# Mutating a nanobody against a Succinimonas DUF493 domain-containing protein

This site on a DUF493 domain-containing protein from Succinimonas poses a mixed chemical problem: a binder must cover exposed hydrophobic side chains while accommodating the arginines, lysine and glutamate around them. All structures and binding changes described here are computed, and none is measured experimentally.

Target sequence: MIAAAFGEVLNFPCSVKFRFIGENSGELHDNVRKFFTEDLRIVPAEIAPGRISKNGRYLTLNVTVEVSSEDMMNTVYREGARVPLVVHVL

Starting nanobody: QVQLQESGGGLVQAGGSLRLSCAASGSPFGILLVDWDRQAPGKQRELVATIYPRGSTKYADSVKGRFTISRDNAKNTVYLQMNSLKPEDTAVYYCNALRAIGGGDVEDYWGQGTQVTVSS

Numbering is sequential along each chain, without an antibody scheme. Mutations are always in the binder, and the partners they contact belong to the target. Each mutant is built on and compared with the reference, the best design so far, initially the starting nanobody.

## D35T+G104V

Asp35 in CDR1 forms a salt bridge with target Arg57 and both packs against and hydrogen-bonds to Tyr58. Gly104 in CDR3 grazes target Arg19 and Leu90. The pair is predicted to be neutral and is not kept. Thr35 only brushes the former partners, while Val104 makes a backbone hydrogen bond to target Arg19. Shifts in CDR3 may offset the lost salt bridge.

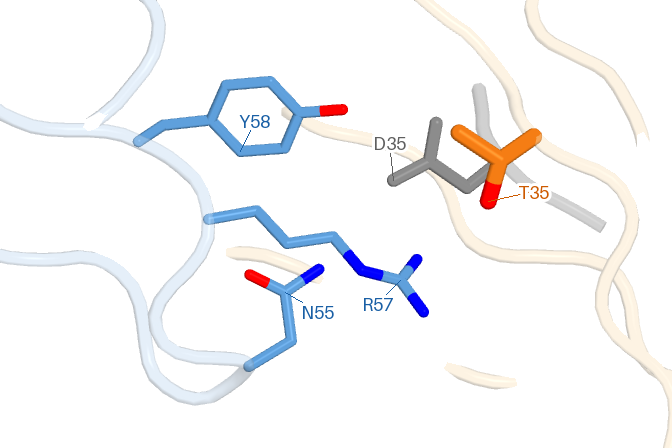
D35T near target Asn55, Arg57 and Tyr58, with the old side chain gray, the new one orange and target residues blue. Dashes in these pictures mark polar contacts in a single prediction; the text follows the consensus of the predictions, so the two can differ.

## D35G+G103A

Asp35 loses the side chain that engages target Arg57 and Tyr58, and CDR3 Gly103, whose backbone bonds to target Arg19, gains a methyl group. The mutant ranks far worse. It has no reliable bound arrangement, and neither mutation can be blamed alone.

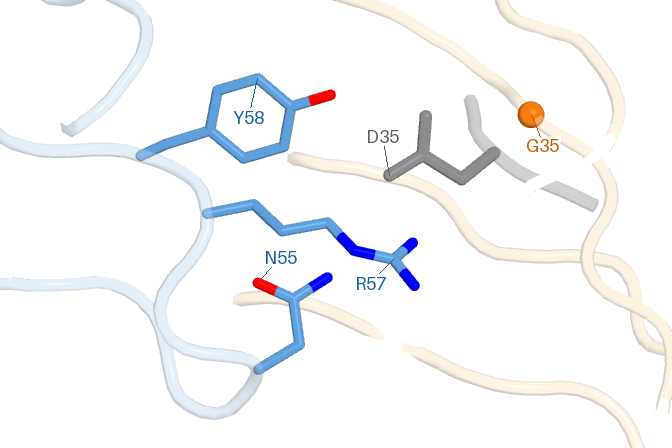
D35G beside target Asn55, Arg57 and Tyr58.

## P53R

Pro53 in CDR2 rests against target Val87. With arginine here, the design ranks about the same, and the reference stands. Arg53 hydrogen-bonds to target His88, apparently an even trade for the nonpolar contact.

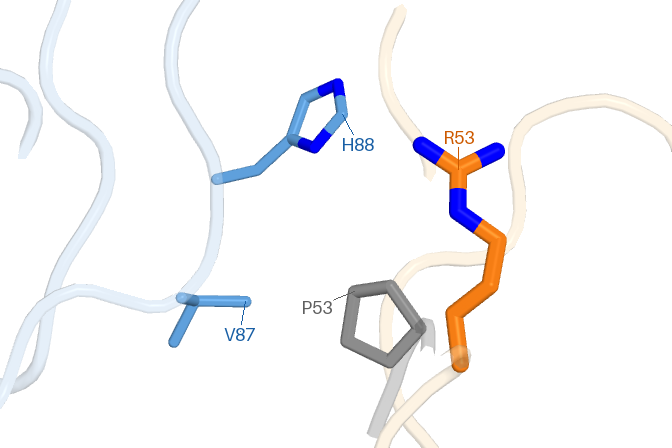
P53R with target Val87 and His88.

## D108Q

Asp108 in CDR3 lies against target Ser53 and Lys54 and hydrogen-bonds to the Lys54 backbone. The mutation is expected to reduce affinity sharply. No dependable complex emerges, so contacts cannot explain the loss. Possibly this version of CDR3 cannot spare a negative charge beside so basic a surface.

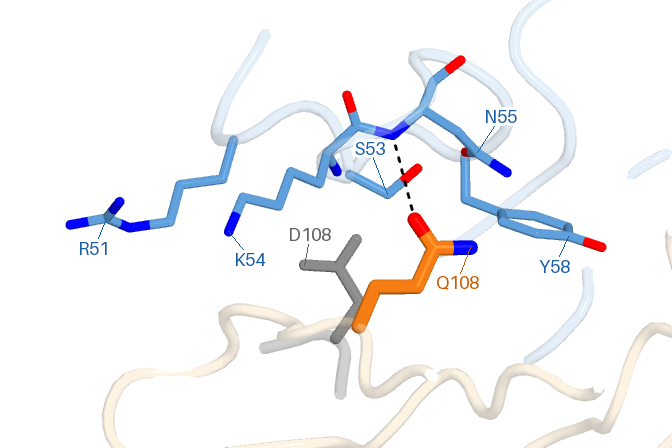
D108Q near target Arg51, Ser53, Lys54 and Asn55.

## G104D+V106K

In CDR3, Gly104 lightly touches target Arg19 and Leu90, and Val106 covers target Ile21. The mutant comes out far behind in the prediction. Asp104 makes only glancing contacts, whereas Lys106 retains target Ile21 and hydrogen-bonds to Thr60 and the Arg51 backbone. These bonds may not repay the cost of placing a positive charge between a hydrophobic residue and an arginine, although losing the flexible glycine could also matter.

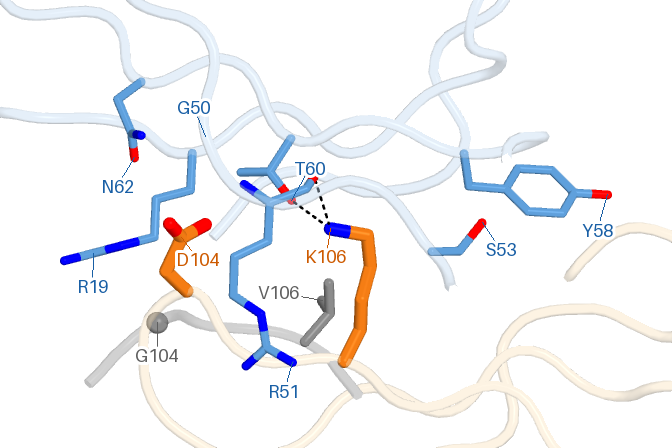
G104D+V106K among target Arg19, Arg51, Thr60 and Asn62.

## K58Y+V106F

Lys58 in CDR2 pairs with target Glu23, and Val106 contacts target Ile21. Making both aromatic is predicted to be strongly deleterious, and the binder cannot be placed with confidence. Loss of the salt bridge and crowding by phenylalanine are both plausible causes.

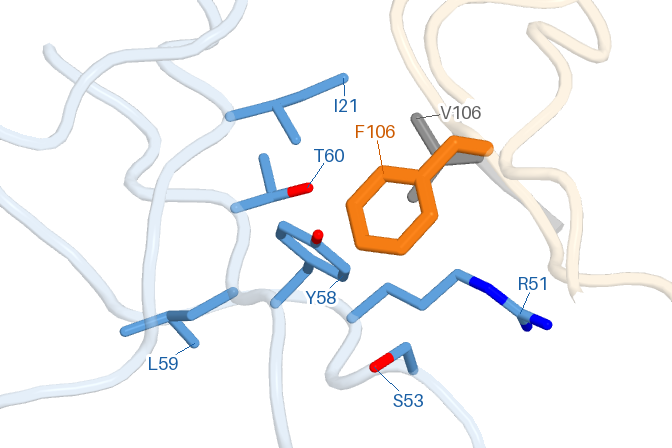
V106F near target Ile21, Arg51, Tyr58 and Leu59.

## D35Y+E107D

Asp35 engages target Arg57 and Tyr58, while CDR3 Glu107 scarcely reaches target Arg51. This mutant ranks worse. Tyr35 packs against the same partners and hydrogen-bonds to target Asn55, but forms no salt bridge. Asp107 pairs with target Arg51 and Lys54, while binder Asp108 loses its packing on target Ser53 and Lys54. The new interactions seem not to compensate for those displaced.

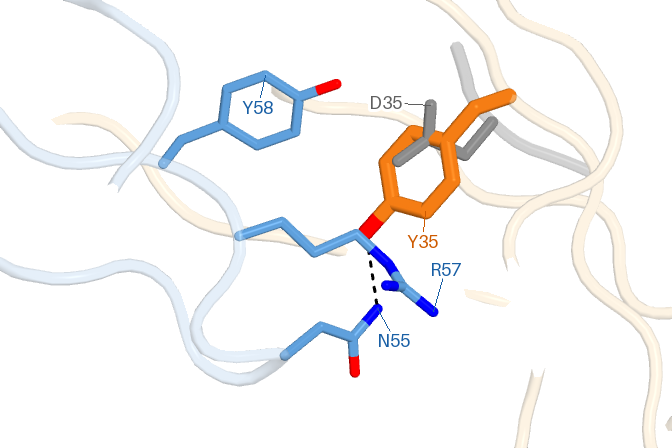
D35Y with target Asn55, Arg57 and Tyr58.

## D105E+V106I

Asp105 in CDR3 has no consistent partner, and Val106 touches target Ile21. Adding a carbon to each is expected to enhance affinity, and the mutant becomes the reference. Glu105 lies against target Arg51, and Ile106 spans target Ile21, Ser53, Tyr58 and Leu59. Longer reach with unchanged chemistry probably improves the fit, though the individual contributions are unresolved.

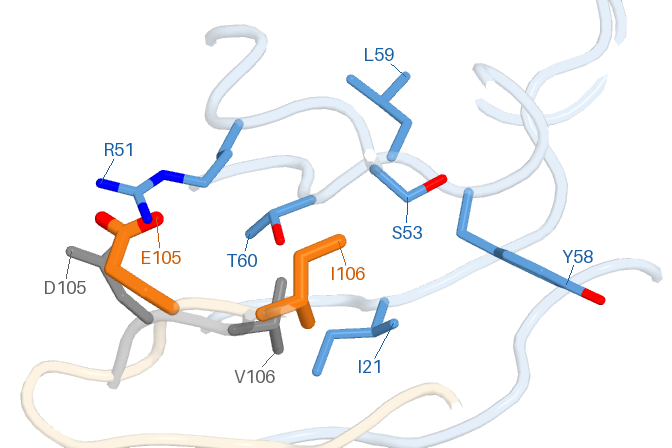
D105E+V106I among target Ile21, Arg51, Ser53, Tyr58 and Leu59.

## L32V+L33F

In CDR1, Leu32 sits against target Ile21 and His88, and Leu33 against target Tyr58 and Val87. The mutant ranks far worse and yields no trustworthy binding geometry. Both replacements are hydrophobic, which suggests that shape matters at one or both positions.

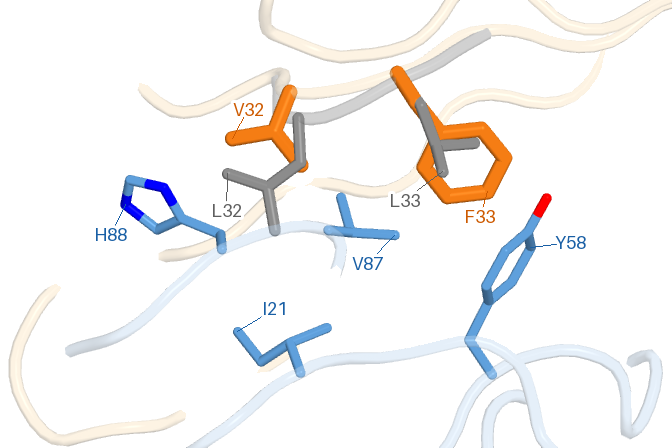
L32V+L33F laid onto the earlier design's pose, with target Ile21, Tyr58, Val87 and His88.

## P53K+A100L

Pro53 contacts target Val87, and CDR3 Ala100 just reaches target Leu90. The pair is predicted to be beneficial, and both mutations are carried forward. Lys53 finds no stable partner, while Leu100 packs against target Leu90. Added hydrophobic burial is a plausible reason, but neither mutation is tested alone.

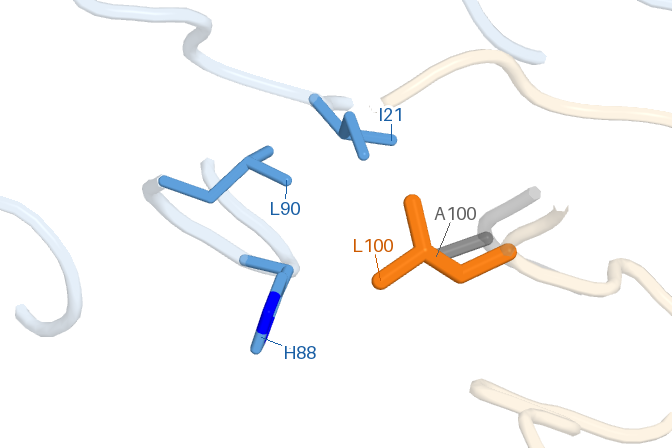
A100L near target Ile21, His88 and Leu90.

## L98N

Leu98 in CDR3 leans on target Tyr58. Asparagine is expected to reduce affinity greatly and leaves the bound position uncertain. Because the two side chains are broadly similar in shape, the tyrosine ring probably needs a nonpolar partner here.

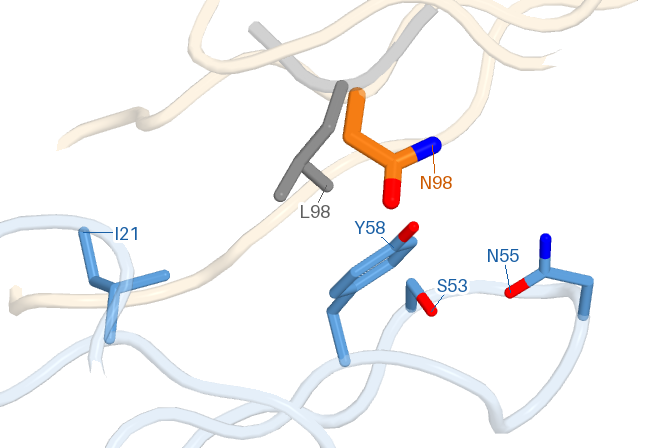
L98N laid onto the earlier design's pose, with target Ile21, Ser53, Asn55 and Tyr58.

## I101D

Ile101 in CDR3 makes marginal contact with target Arg51. The mutant comes out ahead in the prediction and becomes the reference. Asp101 forms a salt bridge with that arginine, so charge pairing likely drives the gain. The surrounding loop also engages further: binder Leu100 meets target Ile21, and the backbone of binder Gly104 bonds to target Arg19.

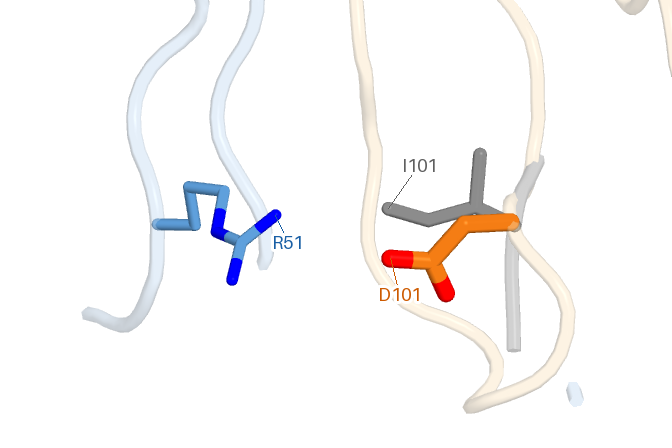
I101D beside target Arg51.

## G103L+D108Q

Gly103 bonds through its backbone to target Arg19. Asp108 contacts target Ser53 and Lys54 and hydrogen-bonds to the backbone of Lys54 and Asn55. The mutant ranks level with the reference and is not adopted. Leu103 and Gln108 preserve these bonds, Gln108 adds a bond to target Asn55, and binder Trp110 packs against that asparagine. The glutamine may now be tolerated because CDR3 is better anchored and carries an additional acid.

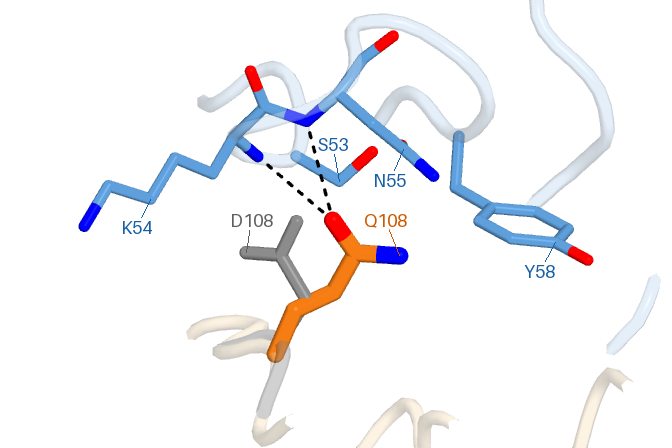
D108Q with target Ser53, Lys54, Asn55 and Tyr58.

## R99S+D108Q

Arg99 in CDR3 has no persistent target contact, while Asp108 holds the target loop from Ser53 to Asn55. The combination is predicted to be neutral, leaving the reference unchanged. Ser99 is also unengaged, and Gln108 maintains the backbone bonds. Binder Glu107 gains a salt bridge to target Arg51 as binder Glu105 loses one to target Arg19, changes that may cancel.

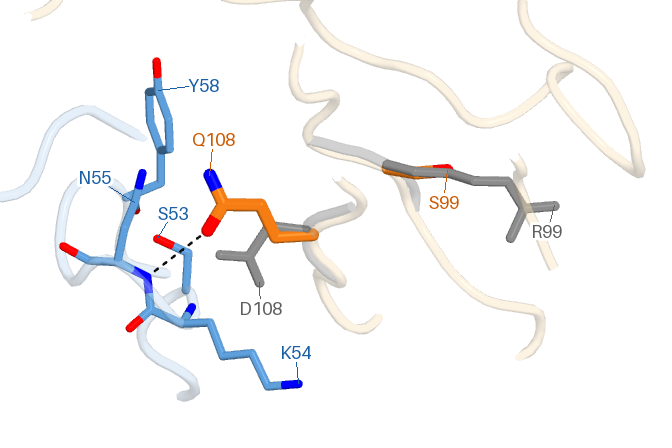
R99S+D108Q, with target Ser53, Lys54, Asn55 and Tyr58.

## N96D+D101R

Asn96 in CDR3 skims target Arg57, and Asp101 pairs with target Arg51. The mutant comes out behind in the prediction. Asp96 gains a salt bridge to target Arg57, but Arg101 has no steady partner, and binder Leu100 leaves target Ile21. Charge reversal beside target Arg51 probably outweighs the new pairing.

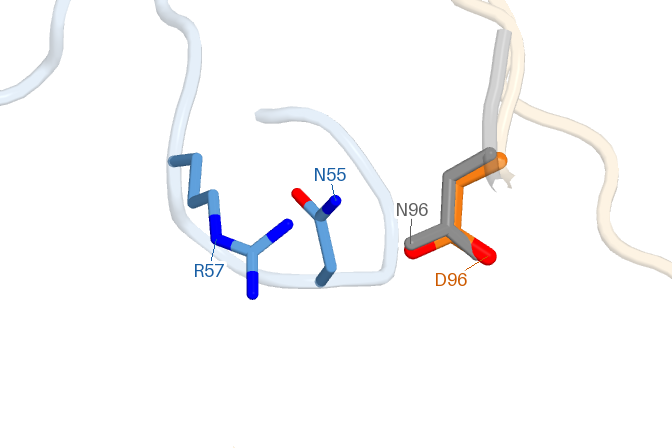
N96D near target Asn55 and Arg57.

## D108Q on the current reference

Asp108, which bonds to the backbone of target Lys54 and Asn55, is again mutated alone. This time the mutant ranks about the same, and it is not kept. Gln108 retains those bonds and adds one to target Asn55, while binder Glu105 loses its salt bridge to target Arg19. The contrast with the starting nanobody suggests that the cost of this mutation depends on the rest of the interface.

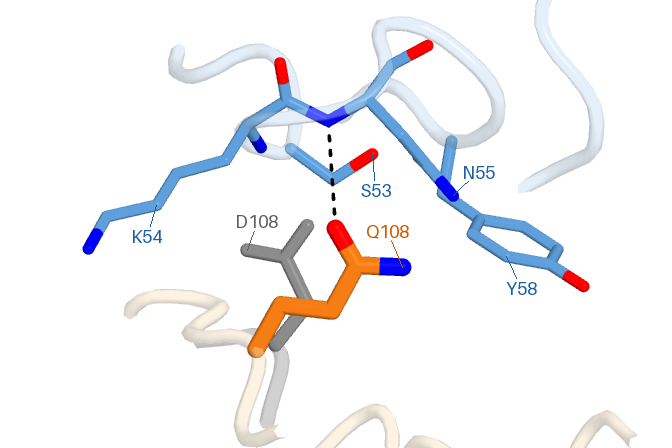
D108Q beside target Ser53, Lys54, Asn55 and Tyr58.

## L32T+R54T

Leu32 covers target Ile21 and His88, and CDR2 Arg54 hydrogen-bonds to the backbone of target Ala81 and Val87. The pair is predicted to be strongly deleterious. Thr32 only grazes target Val87 and His88, Thr54 disengages, and some CDR3 hydrogen bonds disappear. Threonine is probably too short for either role, although the two effects are not separated.

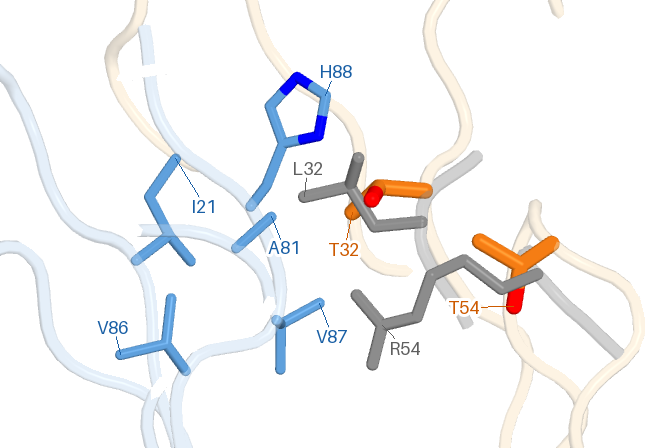
L32T+R54T among target Ile21, Ala81, Val87 and His88.

## D105E+V106I+P53K+A100L+I101D

The best design carries these five mutations. It ranks far better than the starting nanobody, and its interface is predicted with confidence.

Final nanobody: QVQLQESGGGLVQAGGSLRLSCAASGSPFGILLVDWDRQAPGKQRELVATIYKRGSTKYADSVKGRFTISRDNAKNTVYLQMNSLKPEDTAVYYCNALRLDGGGEIEDYWGQGTQVTVSS

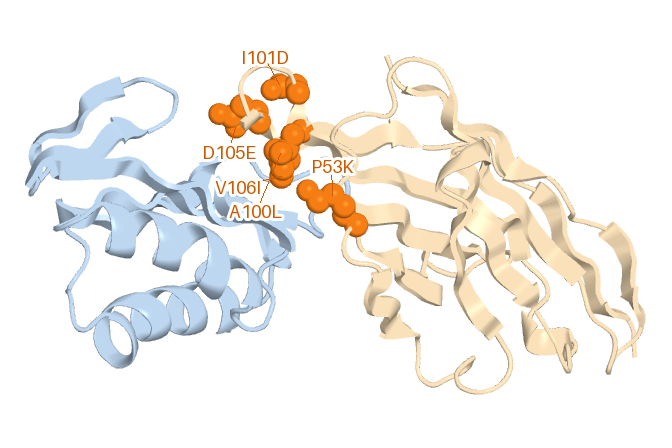
The whole final complex, with the target pale blue, the binder pale orange and side chains that differ from the start as orange spheres.

## What this target wants from a binder

The predictions favor aliphatic side chains over the target surface formed by Ile21, Tyr58, Val87 and His88. Binder Leu32, Leu33, Leu98, Leu100 and Ile106 provide this cover, with the clearest individual evidence at Leu98.

Around that patch, they favor acids facing the target's arginines. Binder Asp101 pairs with target Arg51, binder Glu105 with target Arg19 and Arg51, and binder Asp35 and Asp37 with target Arg57. In CDR2, binder Tyr52 and Lys58 engage target Glu23, and binder Arg54 reaches the target backbone.

Binder positions 53, 99 and 103 appear to allow some variation, while position 108 accepts glutamine only in the improved design. The predictions disfavor asparagine at 98 and, on evidence from paired mutations, shortening 32 or 54, aromatics at 33, 35, 58 or 106, glycine at 35, and positive charge at 101 or 106. New polar contacts offer little predicted benefit when they displace existing packing or charge pairs.